# Side-Chain Replacements in a Minibinder Against an IS200/IS605 Family Transposase

The target is a bacterial IS200/IS605 family transposase.

Target sequence: MPVRIYAHLTWTTFARLPLIDASIAAFLEKFLGAECERQGTRMLAVEIVRDHVHLLIELPAAYNVPRLVQGLKGASARIANRDHIARHESLRWAQGYDLRSVGQRQLTTVEAYVRNQPAHHKGRGREGRESAPAEPVR

Starting binder sequence: DELERLNEEFFSILRTIDIDSPEDVARLLSVMKRMVEAAKKQGKKLKISVTLGRDDDGPYIEFVMSLRDKNQ

Folding the sequences together gives this model.
């Protein structure tokens, strides 16, 4: 009997540099959603801050997390740079990621947490960067 | 690659594991050990934590997985 697995996936920019501006964040929202769909992964929530990405996902029955992460991170940086979406500095990700399971009872709370993170800093606010969960669980 | 295949096996086991089955638990531990070794061969540090427990709703499983460069 298949068990639904919900997970909170996070990764950071290289050296935690604030490389993600509003233009890059808008691109990432579209790209990450499309890539999740292509890989049969249901994306429940996404938040993008200046130096982190947060995804809440439902893993498919036959999931390949390394392949999913490679498609999310590798292709996004390459395309953002190739298509000049990253205009000031190249978009680069730190190697690695953090993946933490989310219990079904916690799903609504975690979804609200992810959705309420400031994702873009069109103003000068810094709350999104500092409130980004470098410690997404516990 | 070997780490990718082991990741698939790990999550497949989590979907079907019976936490009261010593065989299932042994299989989980075996794949976790192999994943750590495979990551080491790639110059990476993999940390995996799995919690097997029970509460009022029955058995549950939680996990944390973190992959980083070896020289963090």
């Amino acid at each position: 009997m298949p068990v639904r697995i919900y997970a909170h996936l996070t990764w950071t920019t290289f050296a935690r540099l604030p490389l993600i501006d509003a233009s890059i964040a808008a691109f990432l929202e579209k790209f990450l959603g499309a890539e999740c769909e292509r890989q049969g992964t249901r994306m429940l929530a996404v938040e993008i801050v200046r130096d982190h990405v947060h995804l809440l996902i439902e893993l498919p029955a036959a999931y390949n997390v390394p392949r999913l992460v490679q498609g999310l991170k590798g292709a996004s940086a390459r395309i953002a740079n190739r298509d000049h979406i990253a205009r000031h500095e190249s978009l680069r990700w730190a190697q690695g990621y953090d993946l933490r399971s989310v219990g079904q009872r916690q799903l609504t709370t975690v979804e609200a947490y992810v959705r309420n993170q400031p994702a873009h800093h069109k103003g000068r606010g810094r709350e999104g960067r500092e409130s980004a969960p470098a410690e997404p669980v516990r | 690659d070997e780490l990718e295949r082991l990741n698939e096996e790990f999550f497949s086991i989590l979907r079907t594991i019976d936490i009261d089955s010593p065989e299932d638990v042994a299989r989980l531990l075996s794949v976790m050990k192999r994943m750590v070794e495979a990551a080491k061969k790639q110059g990476k540090k993999l940390k995996i934590s799995v919690t097997l427990g029970r509460d009022d709703d029955g058995p549950y499983i939680e996990f944390v997985m973190s992959l980083r460069d070896k020289n963090q």

All structures and binding changes described here are computational predictions rather than experimental observations.

## 1. Variant N7F

The N7F variant's predicted engagement with the target intensifies greatly. Asn7, in the binder's first helix, touches only target Pro66, whereas phenylalanine also reaches Val65. Nearby, binder Glu4 gains a hydrogen bond to target Asn64, and binder Glu8 meets target Ala62 and Tyr63. An aromatic ring probably covers the nonpolar valine and proline better than a small polar amide can. N7F becomes part of the parent sequence.

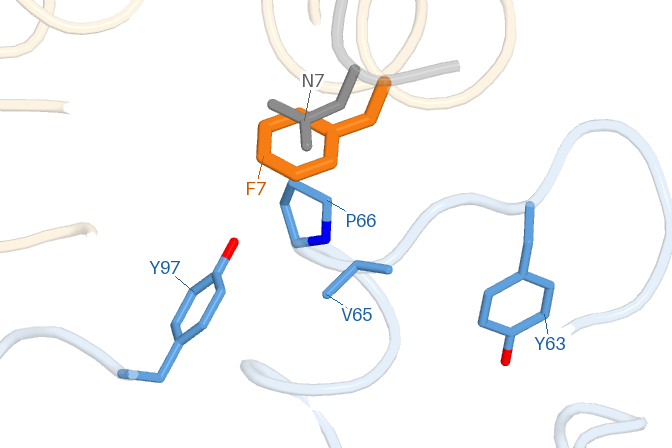
N7F beside target Tyr63, Val65, Pro66 and Tyr97, with the old side chain gray, the new one orange and target residues blue. Here and below, any dashes link polar atoms that lie close in one sampled model; only those that persist from model to model count as bonds in the text.

## 2. Variant F63K

With F63K in place, the binder is predicted to fall far short of the parent sequence. Phe63, on the binder's second strand, lies against target Ile5, Leu99, Arg100 and Ser101, and its backbone hydrogen-bonds to Ser101. The lysine variant cannot be placed reliably on the target, so its contacts are unknown. A charged group is plausibly costly beside isoleucine and leucine, and Phe63 stays.

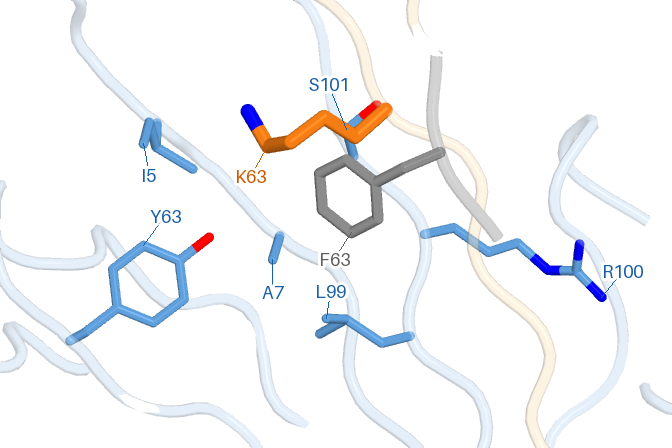
F63K among target Ile5, Ala7, Tyr63, Leu99, Arg100 and Ser101.

## 3. Variant E4L

Consider E4L, which greatly worsens predicted binding. Glu4, early in the binder's first helix, forms a salt bridge with target Arg67 and a hydrogen bond with Asn64. Leucine still touches target Asn64 and Pro66 but can make neither polar interaction, and binder Glu8 loses its contacts with target Ala62 and Tyr63. Nonpolar contact appears to be a poor substitute for the carboxylate, so Glu4 is retained.

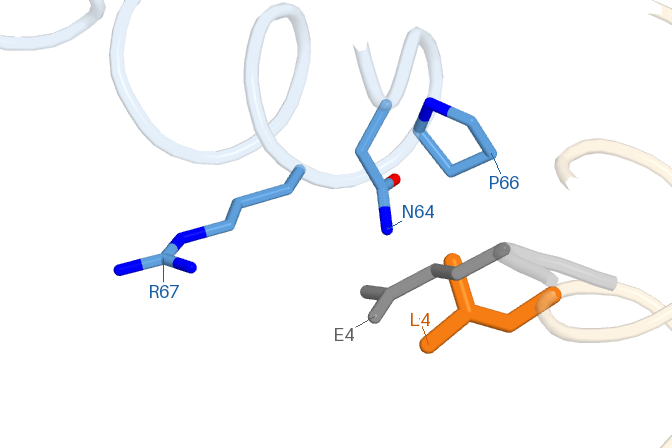
E4L beside target Asn64, Pro66 and Arg67.

## 4. Variant E4K

The E4K variant's engagement with the target likely fades. Lysine keeps only the contact with target Pro66, and although binder Glu8 takes over hydrogen bonding to target Asn64, the salt bridge to Arg67 is gone. That loss, shared with leucine, is the probable cause. The contacts do not explain why reversing the charge costs less than removing it. The parent sequence is unchanged.

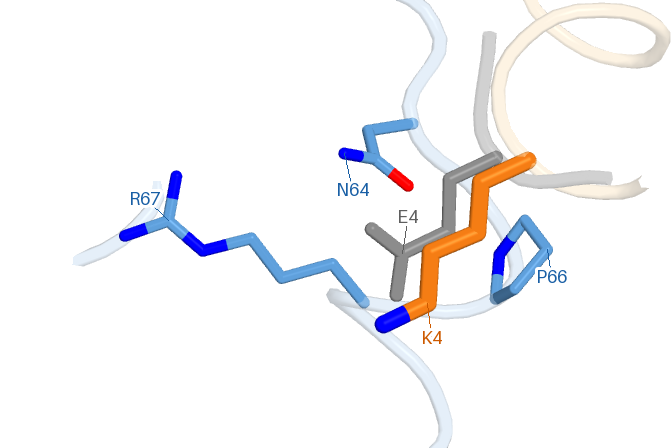
E4K beside target Asn64, Pro66 and Arg67.

## 5. Variant R15Y

With R15Y in place, the binder is predicted to outbind the parent sequence by a wide margin. Arg15, further along the binder's first helix, touches target Ile5 and Ala61 and hydrogen-bonds to the backbone of Leu59 and Pro60. Tyrosine rests against target Arg4, Ile5, Pro60 and Ala61, and bonds to the backbone of Ile5 and Leu59.

The gain may arise because the ring offers a broad, rigid surface while the hydroxyl still satisfies backbone polar groups. Elsewhere, binder Ser12 meets target Ala62 and binder Phe63 meets target Val137. R15Y joins N7F in the parent sequence.

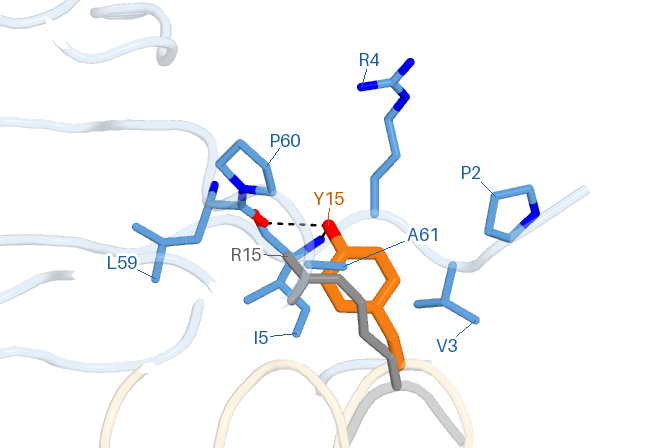
R15Y near target Pro2 to Ile5 and Leu59 to Ala61.

## 6. Variant E62D

Consider E62D, which leaves predicted binding essentially unchanged. Glu62, on the binder's second strand, touches Glu135 and Pro136 in the target's C-terminal tail; the shorter aspartate instead hydrogen-bonds to target Ser101. The salt bridge from binder Asp55 to target Arg138 disappears, as do the tail contacts of binder Tyr60. Either the new bond compensates or these contacts contribute little. The replacement is not carried forward.

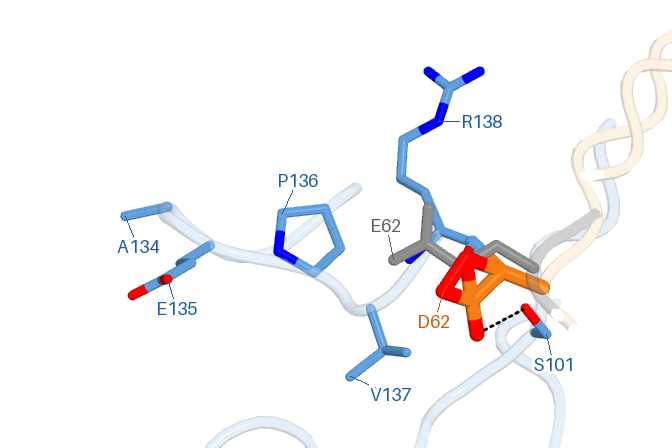
E62D near target Ser101 and Ala134 to Arg138.

## 7. Variant T16V

The T16V variant's engagement with the target likely remains steady. Neither threonine nor the similarly sized valine makes a lasting target contact from this position in the binder's first helix, which probably explains the indifference. Binder Ser12 shifts to a hydrogen bond with the backbone of target Ala62, and binder Phe63 loses touch with target Val137. Thr16 stays.

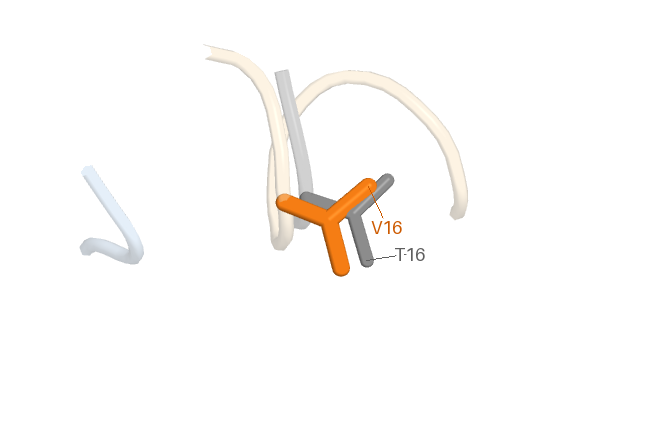
T16V, with no target residue close enough to be drawn.

## 8. Variant S12A

With S12A in place, the binder is expected to match the parent sequence. Serine and alanine both touch target Ala62 from the binder's first helix, suggesting that this small contact does not need a hydroxyl. The contact between binder Phe63 and target Val137 again lapses without evident cost. Ser12 is retained.

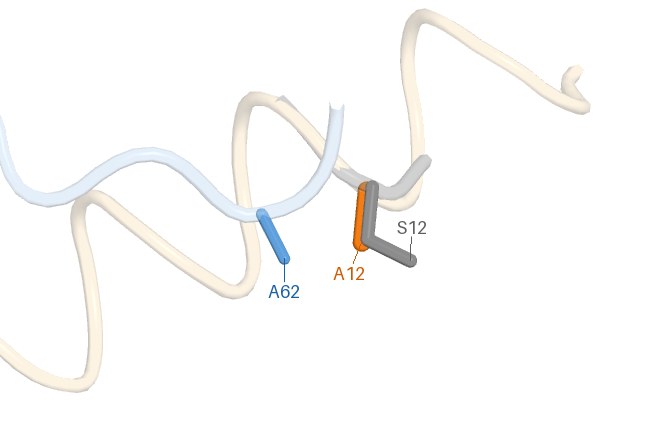
S12A beside target Ala62.

## 9. Variant F63Y

Consider F63Y, which sharply weakens predicted binding although it adds only a hydroxyl. Tyrosine preserves the contacts with target Leu99, Arg100 and Ser101, including the backbone hydrogen bonding, but loses Ile5 and Val137. The binder's helix also suffers: Phe11 and Tyr15 lose their contact and hydrogen bond, respectively, with target Leu59, and Leu14 parts from target Ile5. The site seems to have no place for a polar tip, and accommodating one may displace neighboring side chains. Phe63 stays.

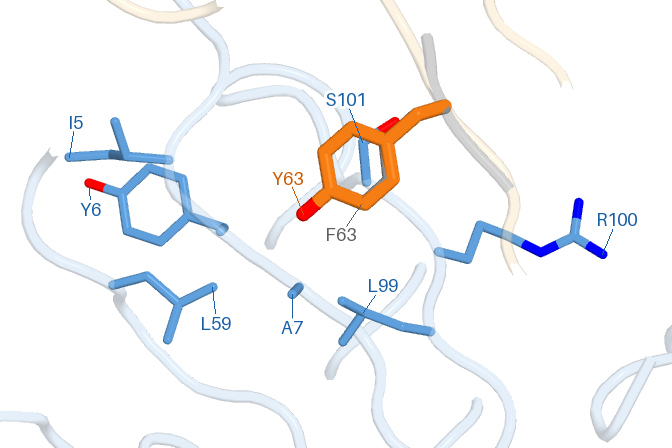
F63Y among target Ile5, Tyr6, Ala7, Leu59, Leu99, Arg100 and Ser101.

## 10. Variant F63Q

The F63Q variant's predicted engagement with the target fades markedly. As with lysine, no dependable bound arrangement emerges to compare with the contacts of binder Phe63. Because glutamine is neutral, charge alone cannot account for the sensitivity of this position; a need for a fully nonpolar side chain near target Ile5 and Leu99 fits better. The parent sequence is kept.

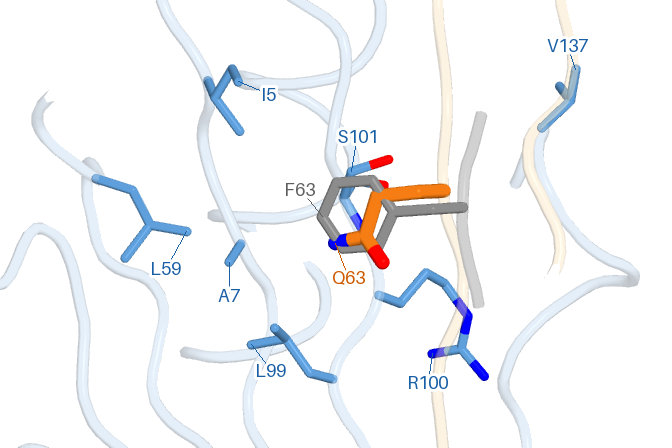
F63Q among target Ile5, Ala7, Leu59, Leu99, Arg100, Ser101 and Val137.

## 11. Variant Y15K

With Y15K in place, the binder is predicted to underperform the parent sequence. Lysine still touches target Ile5 and Ala61, but gives up Arg4 and Pro60, and bonds to the backbone of Val3 instead of Ile5 and Leu59. Like the original arginine, it is flexible and positively charged, and probably covers this surface less well than a ring. Tyr15 is retained.

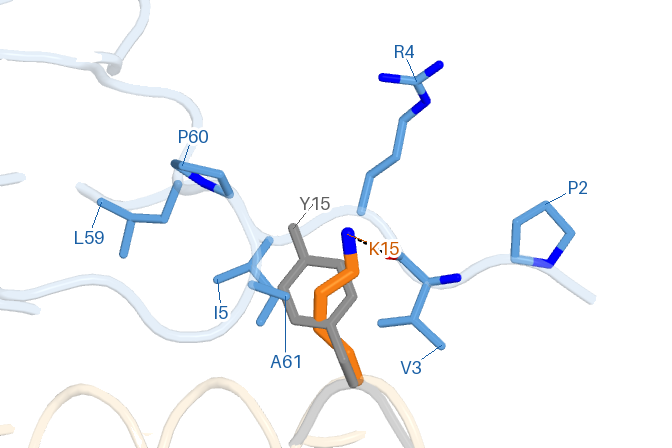
Y15K near target Pro2 to Ile5 and Leu59 to Ala61.

## 12. Variant Y60F

Consider Y60F, which has little effect on predicted binding. Tyr60, on the binder's second strand, lies against target Pro136 and Arg138, while phenylalanine makes no persistent target contact. Together with E62D, this suggests that side-chain contacts with the target's tail add little. The replacement is not adopted.

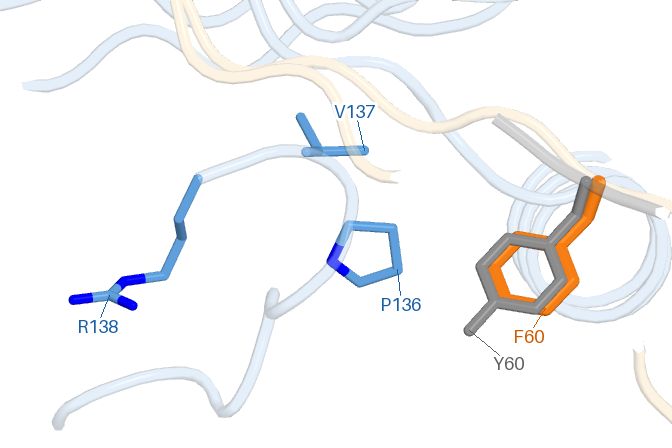
Y60F beside target Pro136, Val137 and Arg138.

## 13. Variant E62L

The E62L variant's engagement with the target likely stays about level. Leucine keeps the glutamate's contacts with target Glu135 and Pro136 and adds Ala134, while binder Phe63 loses target Val137. Since acidic and nonpolar side chains fare alike, binder position 62 appears permissive. Glu62 remains.

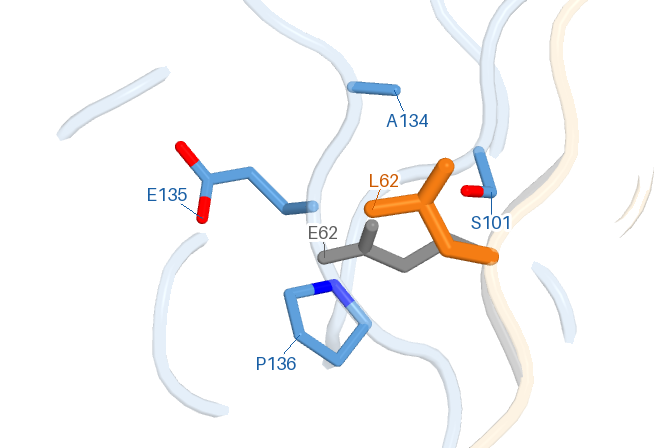
E62L near target Ser101, Ala134, Glu135 and Pro136.

## 14. Variant E4W

With E4W in place, the binder is predicted to bind far more weakly than the parent sequence. Tryptophan touches only target Asn64, giving up Pro66 and the salt bridge with Arg67. Binder Asp55, Tyr60 and Ile61 also lose interactions with the target's tail, although similar losses were tolerated in E62D. The missing charge pair is therefore the likelier cause, and Glu4 stays.

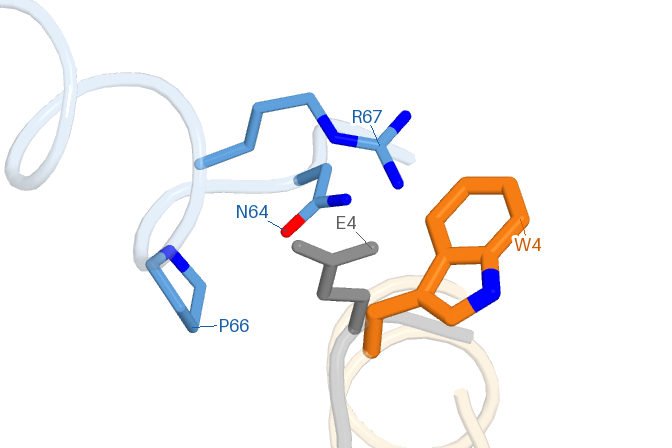
E4W beside target Asn64, Pro66 and Arg67.

## 15. Variant E4R

Consider E4R, which substantially worsens predicted binding. Arginine touches target Asn64, Pro66 and Arg67, but puts a positive charge close to Arg67 where glutamate supplied a negative one. Repulsion may compound the loss of the salt bridge, and tail contacts from binder Asp55 and Tyr60 also vanish. The parent sequence keeps Glu4.

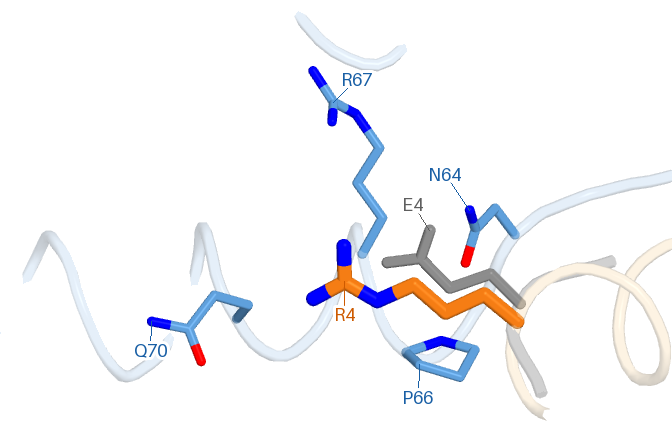
E4R near target Asn64, Pro66, Arg67 and Gln70.

## 16. Variant F63R

The F63R variant's predicted engagement with the target falls steeply. No trustworthy placement of the binder is obtained, so specific contacts cannot be assigned. Arginine's guanidinium group is flat like the phenyl ring it replaces, but its charge presumably suits target Ile5 and Leu99 no better than lysine's does. Phe63 is retained.

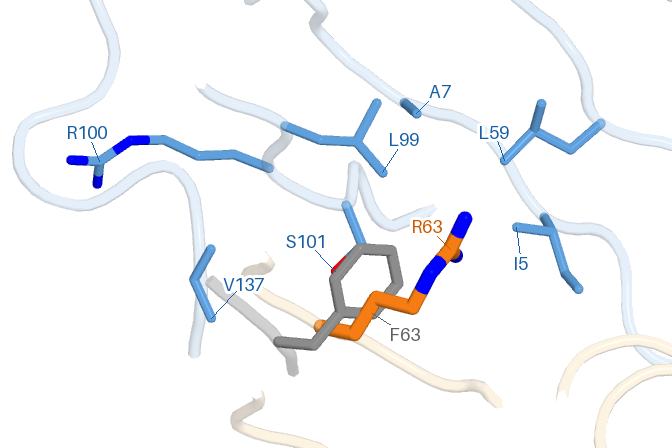
F63R among target Ile5, Ala7, Leu59, Leu99, Arg100, Ser101 and Val137.

## Requirements of the Target Surface

The best design overall is N7F+R15Y, which has a confidently modelled interface and is predicted to bind far better than the starting binder.

Final binder sequence: DELERLFEEFFSILYTIDIDSPEDVARLLSVMKRMVEAAKKQGKKLKISVTLGRDDDGPYIEFVMSLRDKNQ

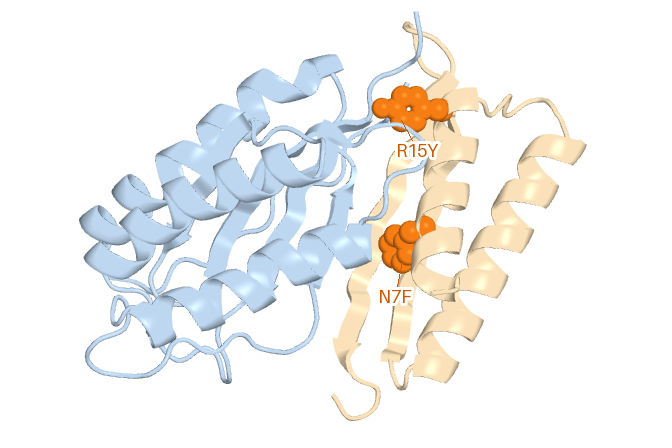
The final complex, with the target pale blue, the binder pale orange and the side chains that differ from the start as orange spheres.

On the binder's first helix, the predictions favor phenylalanine at position 7, over target Val65 and Pro66, and tyrosine at position 15, where ring contact combines with hydrogen bonds to the target backbone. Between them, binder Phe11 contacts target Leu59 and Val65, though it was not varied. Position 4 favors glutamate, paired with target Arg67.

On the binder's second strand, the predictions favor phenylalanine at position 63, against target Ile5 and Leu99. The backbones of binder Phe63, Met65 and Leu67 pair with target Ser101, Leu99 and Tyr97, and binder Asp57 and Arg68 form salt bridges with target Arg105 and Asp98; the individual value of these interactions is untested. Binder positions 12, 16, 60 and 62 tolerate the replacements tried but gain nothing from them.

The predictions argue against nonpolar or positive residues at binder position 4, flexible positive side chains at position 15, and any polar or charged group at position 63, even a single added hydroxyl.